The target was a nucleotidyltransferase domain-containing protein from Variovorax, with this sequence: MPALLRRPIGDILRDRSDARRAFLRPQIERTLVELRRNGVTCEVIGSFARVNETIDAETDLDILVERKGALTEGEIWNLAWSNLTDVDVDLVFAEHLPPRKVALMKEHARG

The starting binder was this nanobody, numbered sequentially along its chain: EVQLLESGGGEVQPGGSLRLSCAASGFTLSNYFMSWYRQAPGKQREWVSTIYGDGRTAYAESVKGRFTISRDNAKNTLYLQMSSLRAEDTAVYYCAKFEFITGYGPSFRYSWGQGTLVTVKP

A model of the two together, with the target as the first chain:
Amino acid sequence: MPALLRRPIGDILRDRSDARRAFLRPQIERTLVELRRNGVTCEVIGSFARVNETIDAETDLDILVERKGALTEGEIWNLAWSNLTDVDVDLVFAEHLPPRKVALMKEHARG
Amino acid sequence: EVQLLESGGGEVQPGGSLRLSCAASGFTLSNYFMSWYRQAPGKQREWVSTIYGDGRTAYAESVKGRFTISRDNAKNTLYLQMSSLRAEDTAVYYCAKFEFITGYGPSFRYSWGQGTLVTVKP
Repeated sequence: MPALLRRPIGDILRDRSDARRAFLRPQIERTLVELRRNGVTCEVIGSFARVNETIDAETDLDILVERKGALTEGEIWNLAWSNLTDVDVDLVFAEHLPPRKVALMKEHARG
Repeated sequence: EVQLLESGGGEVQPGGSLRLSCAASGFTLSNYFMSWYRQAPGKQREWVSTIYGDGRTAYAESVKGRFTISRDNAKNTLYLQMSSLRAEDTAVYYCAKFEFITGYGPSFRYSWGQGTLVTVKP
């Protein structure tokens, strides 16, 4: 029956998540390029790094900063917020964390 | 002409408080990311805090919970409220205007004030 073409809520949420990821991708890529050309060693972690995880409008973009290079934390924040205008950013600085926690964050980002 | 004039520095005992001001002219302060930096003798300049256009703030770990950045847009003035001051907070404090740059060359440019000295007695 045509009325039975309604979609499960899980499929609708996944489609919205995929659309949001695609919308944010240029901002994320530009941010990583800008940080890396300034000598920052960084990677996306958390929900955005795990491609099978559903995200929504409230999901923060988590970026692990392993090495700051020549930039201060403030400069890294400023470059991130200058390029990421449509998502809340959380910067995680490895120097403030135990090494085993940093390793776990990187391991979980791989999926 | 962009000008940043810091004031409010001085001598204070450990545990004391000071409020720094940065009067801005030649631009609208709220259109830019505004920061405090500090530099102790013989050390590299250190980021302290930033306030963003939407009012969000960020702080260096060493000052979280003790310092509060704010601004008064009507007076075009940036503030740093410092409390629970320690000897390691002794430095010249600078107000900084951050400008993101697109295209070739550097990613950003700072405009700096001349600084105001904060001395926390040992």

All structures and changes in binding were predicted by a computational model, and none was measured.

The first trial was A58R, in the binder's CDR2, and relative to the start, predicted binding improved greatly. Both alanine and arginine rested against the target's Trp77, but the longer side chain may have covered the ring better. Elsewhere, the backbone of binder Gly103 gained a hydrogen bond to target Arg37. This variant became the working design.

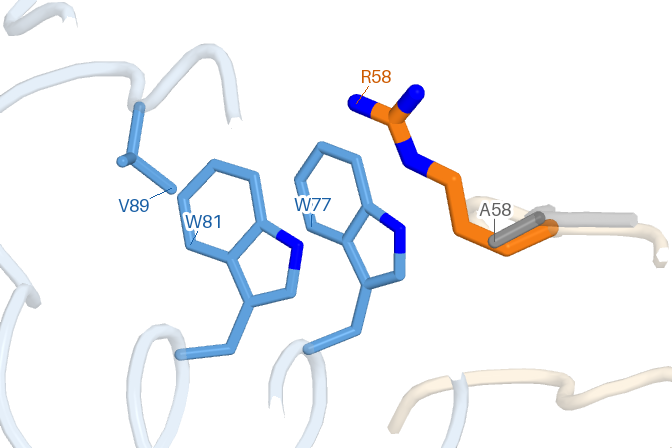
A58R beside target Trp77, Trp81 and Val89, with the old side chain gray, the new one orange and the target's residues blue. Only one of the repeated predictions is pictured each time, with dashes for its possible hydrogen bonds; the text counts only contacts that most of the models share.

With S107T in place in CDR3, predicted binding fell sharply. Serine had hydrogen-bonded to the target's Glu34, Arg37 and Asn38, whereas threonine only grazed its Leu79, and binder Gly103 lost its bond too. The added methyl group probably kept the hydroxyl from lining up with its partners. Serine stayed.

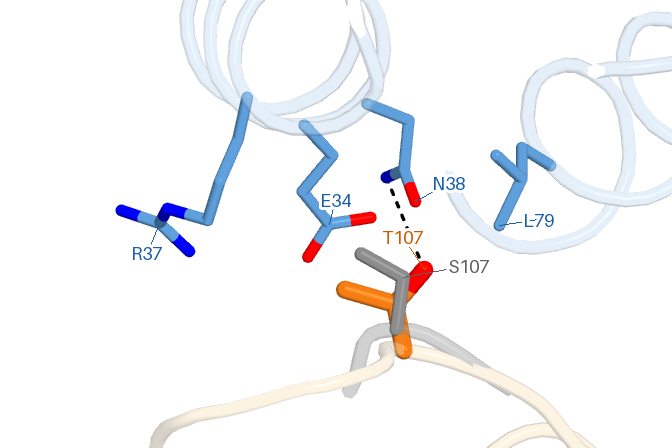
S107T with target Glu34, Arg37, Asn38 and Leu79.

The variant T102G, also in CDR3, gave a gain in predicted affinity. Threonine had made no lasting contact, and glycine merely brushed the target's Glu34 and Arg37, so the contacts explained little. Glycine's backbone freedom may have let the loop settle more comfortably. The edit joined A58R in the working design.

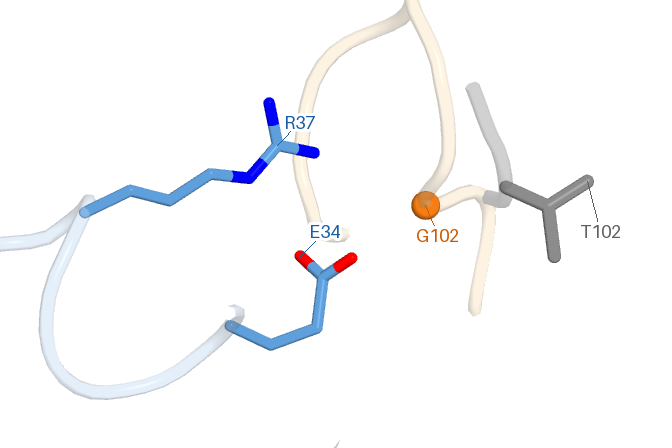
T102G near target Glu34 and Arg37.

The binder bearing G105A was predicted to underperform the working design. The backbone of this CDR3 glycine had hydrogen-bonded to target Arg37, while alanine only skimmed that residue and its neighbor Asn38. Binder Ser107 also lost its bond to Arg37, though it gained a backbone bond to Asn38. Even a methyl group seemed to disturb the loop, and glycine was kept.

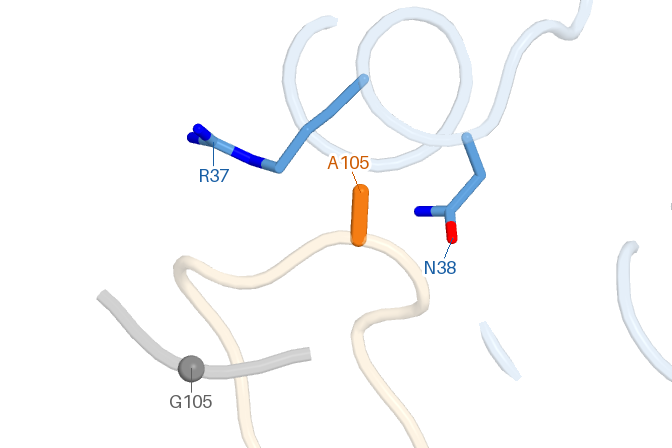
G105A with target Arg37 and Asn38, the old binder laid onto the new pose.

When the binder acquired S107T again, now alongside Gly102, the modelled complex was less stable. This time threonine kept a hydrogen bond to the target's Asn38 and lay against its Glu34 and Leu79, but serine's bonds to Glu34 and Arg37 were gone. The penalty was milder than before, perhaps because a more flexible loop could partly accommodate the branch. The edit was again dropped.

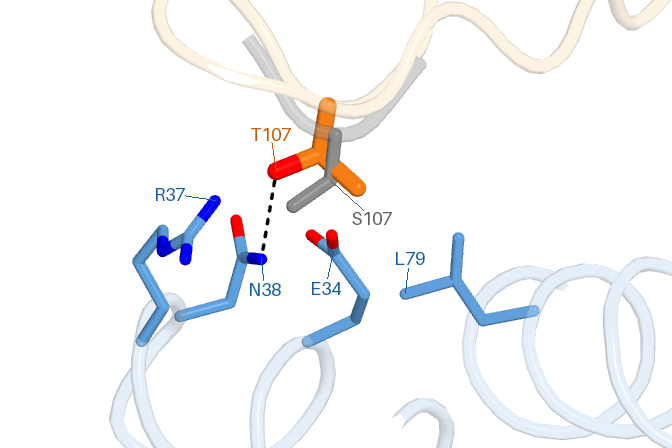
S107T among target Glu34, Arg37, Asn38 and Leu79.

Back in CDR2, R58W lowered predicted binding severely. Arginine had lain against the target's Trp77, but with tryptophan the binder could not be placed reliably, leaving no new contacts to interpret. A rigid double ring may not have fitted where a slender, flexible chain did. Arginine remained.

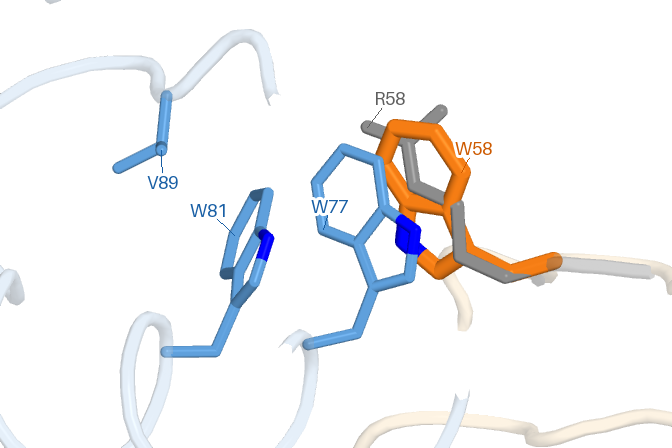
R58W laid onto the earlier design's pose, with target Trp77, Trp81 and Val89.

The next trial was D54H, and relative to the working design, predicted binding was about unchanged. Neither aspartate nor histidine at this CDR2 position held a steady contact with the target, which probably explained why removing the negative charge mattered so little. The edit was not carried forward.

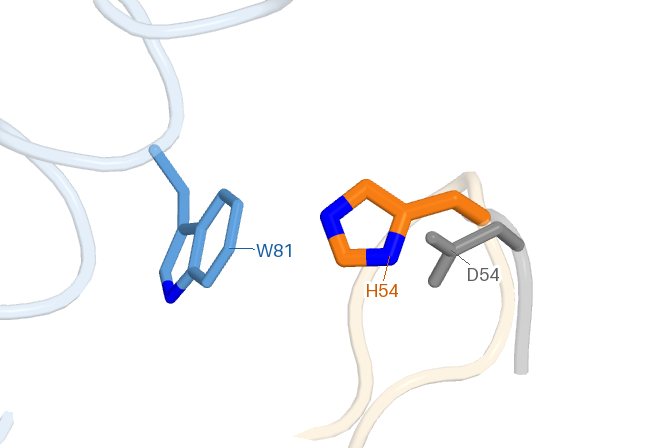
D54H shown with target Trp81.

With F98S in place in CDR3, predicted binding fell steeply. Phenylalanine had pressed against the target's Asn78, which serine hardly reached. The binder shifted, and its Tyr37 and Gly105 lost their hydrogen bonds to target Thr72 and Arg37, respectively. The ring apparently helped seat the whole binder, and it was retained.

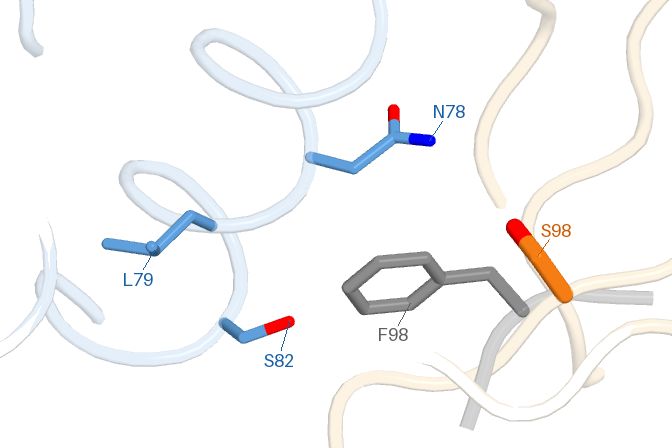
F98S with target Asn78, Leu79 and Ser82.

The variant F100A brought a large loss of predicted affinity. This CDR3 phenylalanine had spread across the target's Glu34, Leu79, Ser82 and Asn83, all in helices. Alanine kept only a faint touch on Ser82, and binder Ser107 lost its bond to target Arg37. A methyl group was presumably too small to cover that surface, and the edit was discarded.

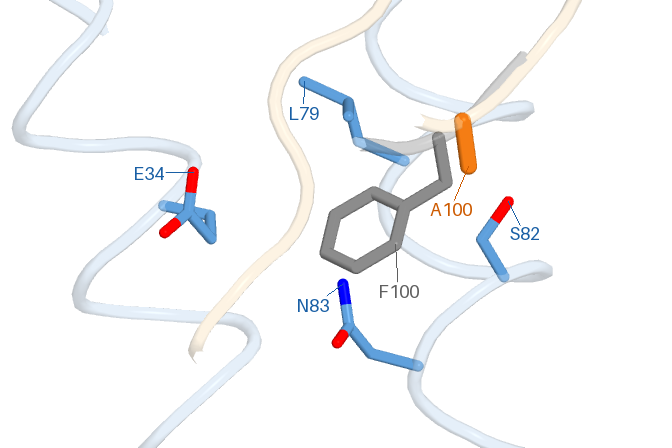
F100A with target Glu34, Leu79, Ser82 and Asn83.

The binder bearing T50I, in CDR2, was predicted to perform far worse than the working design. Threonine had only lightly touched the target's Asn78, yet isoleucine left the binder without a dependable placement. So slight a contact did not explain the loss, though threonine's smaller size or its hydroxyl may have mattered. Threonine stayed.

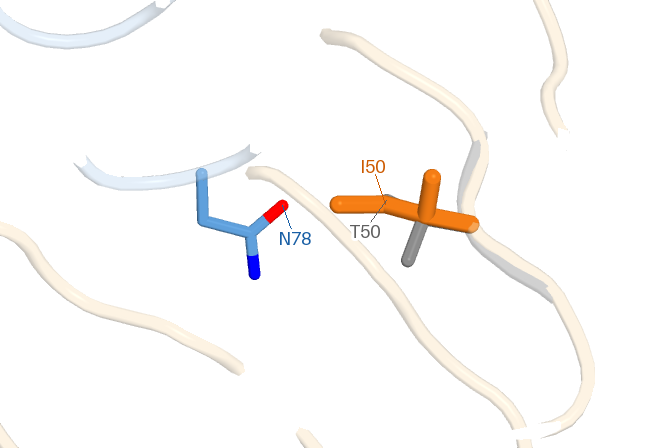
T50I laid onto the earlier design's pose, beside target Asn78.

Once the binder acquired F108S, the complex was expected to be far less stable. This CDR3 ring had nestled against the target's Leu71, Glu75 and Leu79, and with serine no convincing arrangement emerged. A small polar group was probably a poor partner for the greasy leucine side chains. The working design stood.

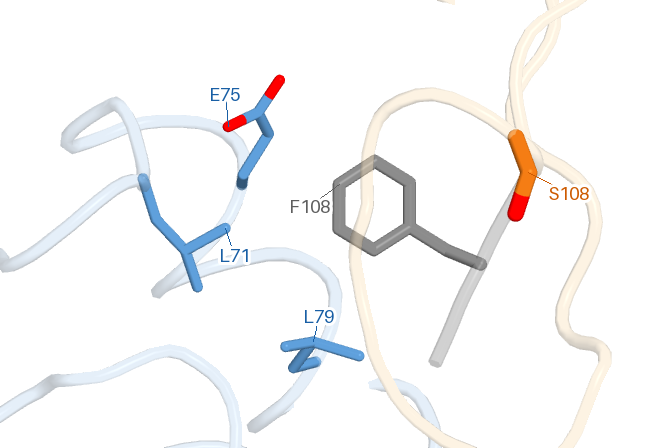
F108S on the earlier design's pose, with target Leu71, Glu75 and Leu79.

One position earlier, S107F lowered predicted binding drastically. Serine's hydrogen bonds to the target's Glu34, Arg37 and Asn38 vanished, and phenylalanine, bulky and without a hydroxyl, found no steady contact. Binder Pro106 came to rest on target Glu34, and binder Tyr110 gained a hydrogen bond to target Glu75, but these evidently did not compensate. The edit was rejected.

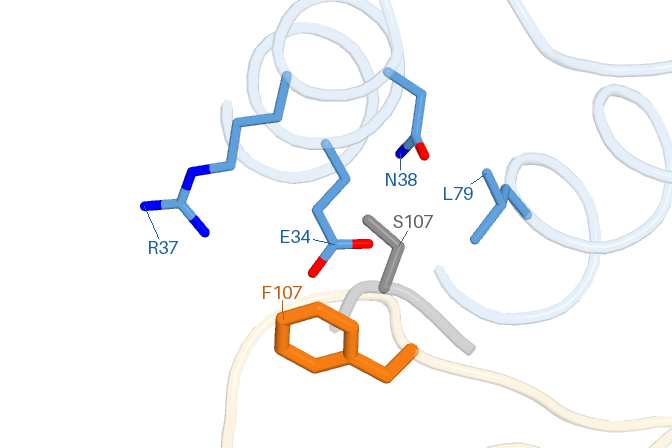
S107F with target Glu34, Arg37, Asn38 and Leu79.

Then came F108L, and against the working design, predicted binding deteriorated greatly. Leucine met the target's Leu71, Glu75 and Leu79, as phenylalanine had. The losses lay elsewhere: binder Tyr52 stopped leaning on target Asn78, and binder Ser107 lost both its bond to target Arg37 and its contact with Leu79. This suggested that the ring's size and flat shape helped position other residues. Phenylalanine remained.

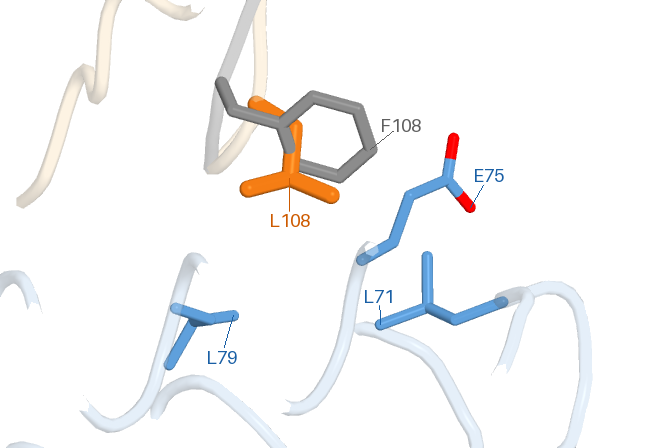
F108L against target Leu71, Glu75 and Leu79.

With F98N in place, predicted binding dropped far below that of the working design. Phenylalanine had rested on the target's Asn78, while the asparagine variant could not be positioned with confidence. Amides can hydrogen-bond to each other, but that possibility seemed no substitute for a broad ring. The edit was set aside.

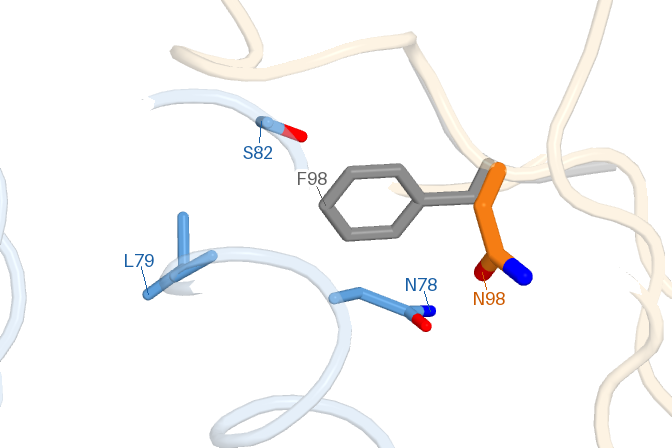
F98N on the earlier design's pose, with target Asn78, Leu79 and Ser82.

The variant R56Q, in CDR2, showed a heavy loss of predicted affinity. Arginine had lain against the target's Trp81 and formed a salt bridge with its Asp88. Glutamine, shorter and neutral, could not supply that charge pairing. This was a plausible cause, although the variant's placement was too uncertain to confirm it. Arginine was kept.

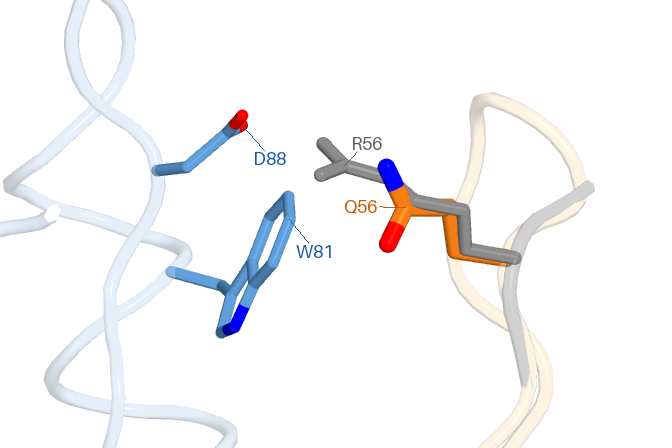
R56Q laid onto the earlier design's pose, with target Trp81 and Asp88.

The binder bearing T50Y fell far short of the working design in predicted binding. Where threonine had just grazed the target's Asn78, tyrosine yielded no trustworthy complex. Together with isoleucine, it suggested that this position had little room for a larger side chain, even one with a hydroxyl. The edit was dropped.

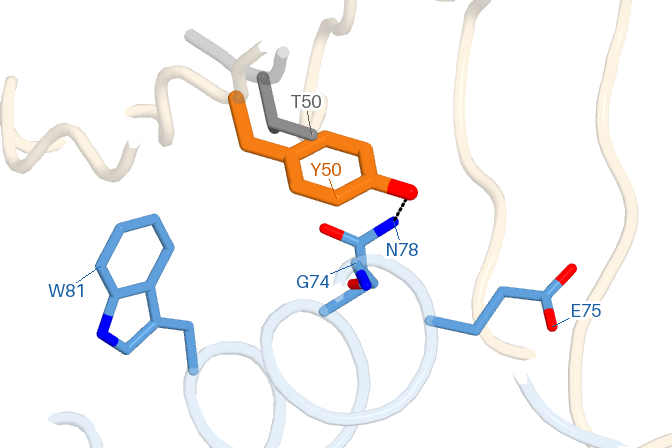
T50Y with target Gly74, Glu75, Asn78 and Trp81.

When the binder took on F98H, the modelled complex became much less stable. No reliable structure showed what replaced phenylalanine's contact with target Asn78. Histidine offered a ring, but like serine and asparagine it was smaller and more polar, which pointed to a need for nonpolar bulk. Phenylalanine again stayed.

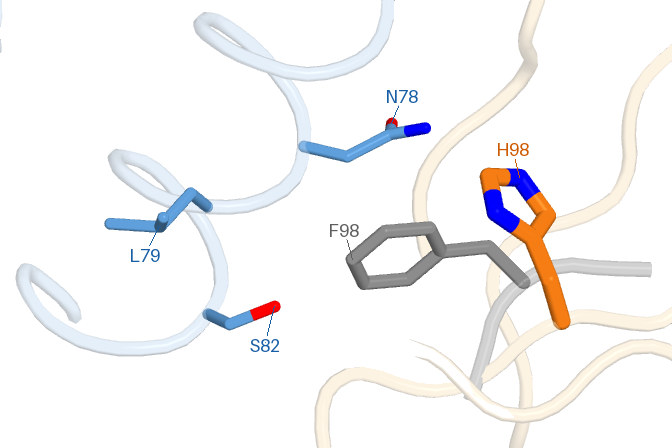
F98H near target Asn78, Leu79 and Ser82.

Further along CDR3, G103Y kept predicted binding roughly steady. In the working design, glycine by now only brushed the target's Glu34 and Arg37, while tyrosine made a backbone hydrogen bond to Glu34. The position seemed to tolerate bulk, but the new bond brought no clear advantage, and the edit was not adopted.

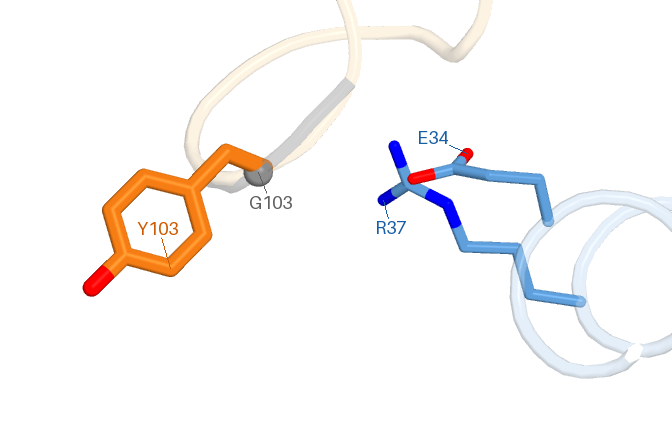
G103Y beside target Glu34 and Arg37.

In the trial of F100I, predicted binding deteriorated sharply relative to the working design. Phenylalanine had covered the target's Glu34, Leu79, Ser82 and Asn83, of which isoleucine held only Ser82. Binder Pro106 gained contact with Glu34, but hydrogen bonds broke from binder Gly105 to target Arg37 and from binder Ser107 to target Glu34 and Asn38. As with alanine, being nonpolar seemed insufficient without the ring's reach. The edit was discarded.

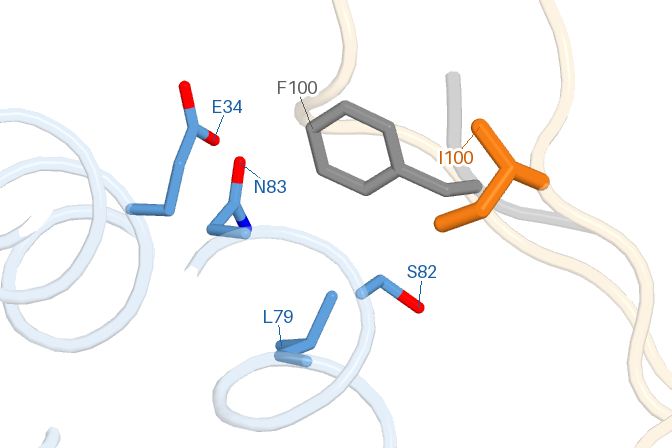
F100I with target Glu34, Leu79, Ser82 and Asn83.

The best design overall carried A58R and T102G. It was predicted to bind far better than the start, with moderate confidence in its modelled interface. Its sequence was: EVQLLESGGGEVQPGGSLRLSCAASGFTLSNYFMSWYRQAPGKQREWVSTIYGDGRTRYAESVKGRFTISRDNAKNTLYLQMSSLRAEDTAVYYCAKFEFIGGYGPSFRYSWGQGTLVTVKP

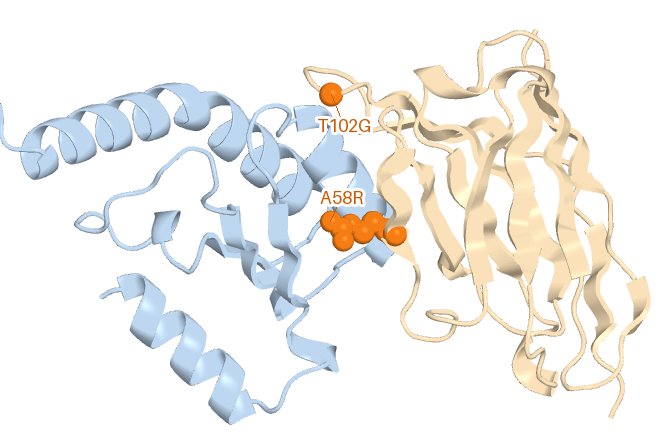
The whole final complex, with the target pale blue, the binder pale orange and the side chains that differ from the start as orange spheres.

So what did this target want from a binder? The predictions favored phenylalanines in CDR3 against a largely helical surface: binder Phe98 on target Asn78, Phe100 across the patch around target Leu79 and Ser82, and Phe108 against target Leu71, Glu75 and Leu79. Beside these rings they favored small residues, with binder Ser107 hydrogen-bonding to target Glu34, Arg37 and Asn38, binder Gly105 offering its backbone to Arg37, and binder Gly102 perhaps easing the loop.

In CDR2, the predictions favored a compact Thr50 and long, positively charged side chains, with Arg58 on target Trp77 and Arg56 reaching target Trp81 and Asp88. The binder's Phe33, Tyr37, Trp47, Tyr52 and Tyr110 also contacted the target but were never varied, while its positions 54 and 103 each tolerated the one substitution tried.

The predictions argued against smaller or more polar replacements for the CDR3 phenylalanines, even leucine at 108 or isoleucine at 100. They also disfavored added bulk at binder positions 50, 105 and 107, tryptophan at 58, and giving up the charged arginine at 56.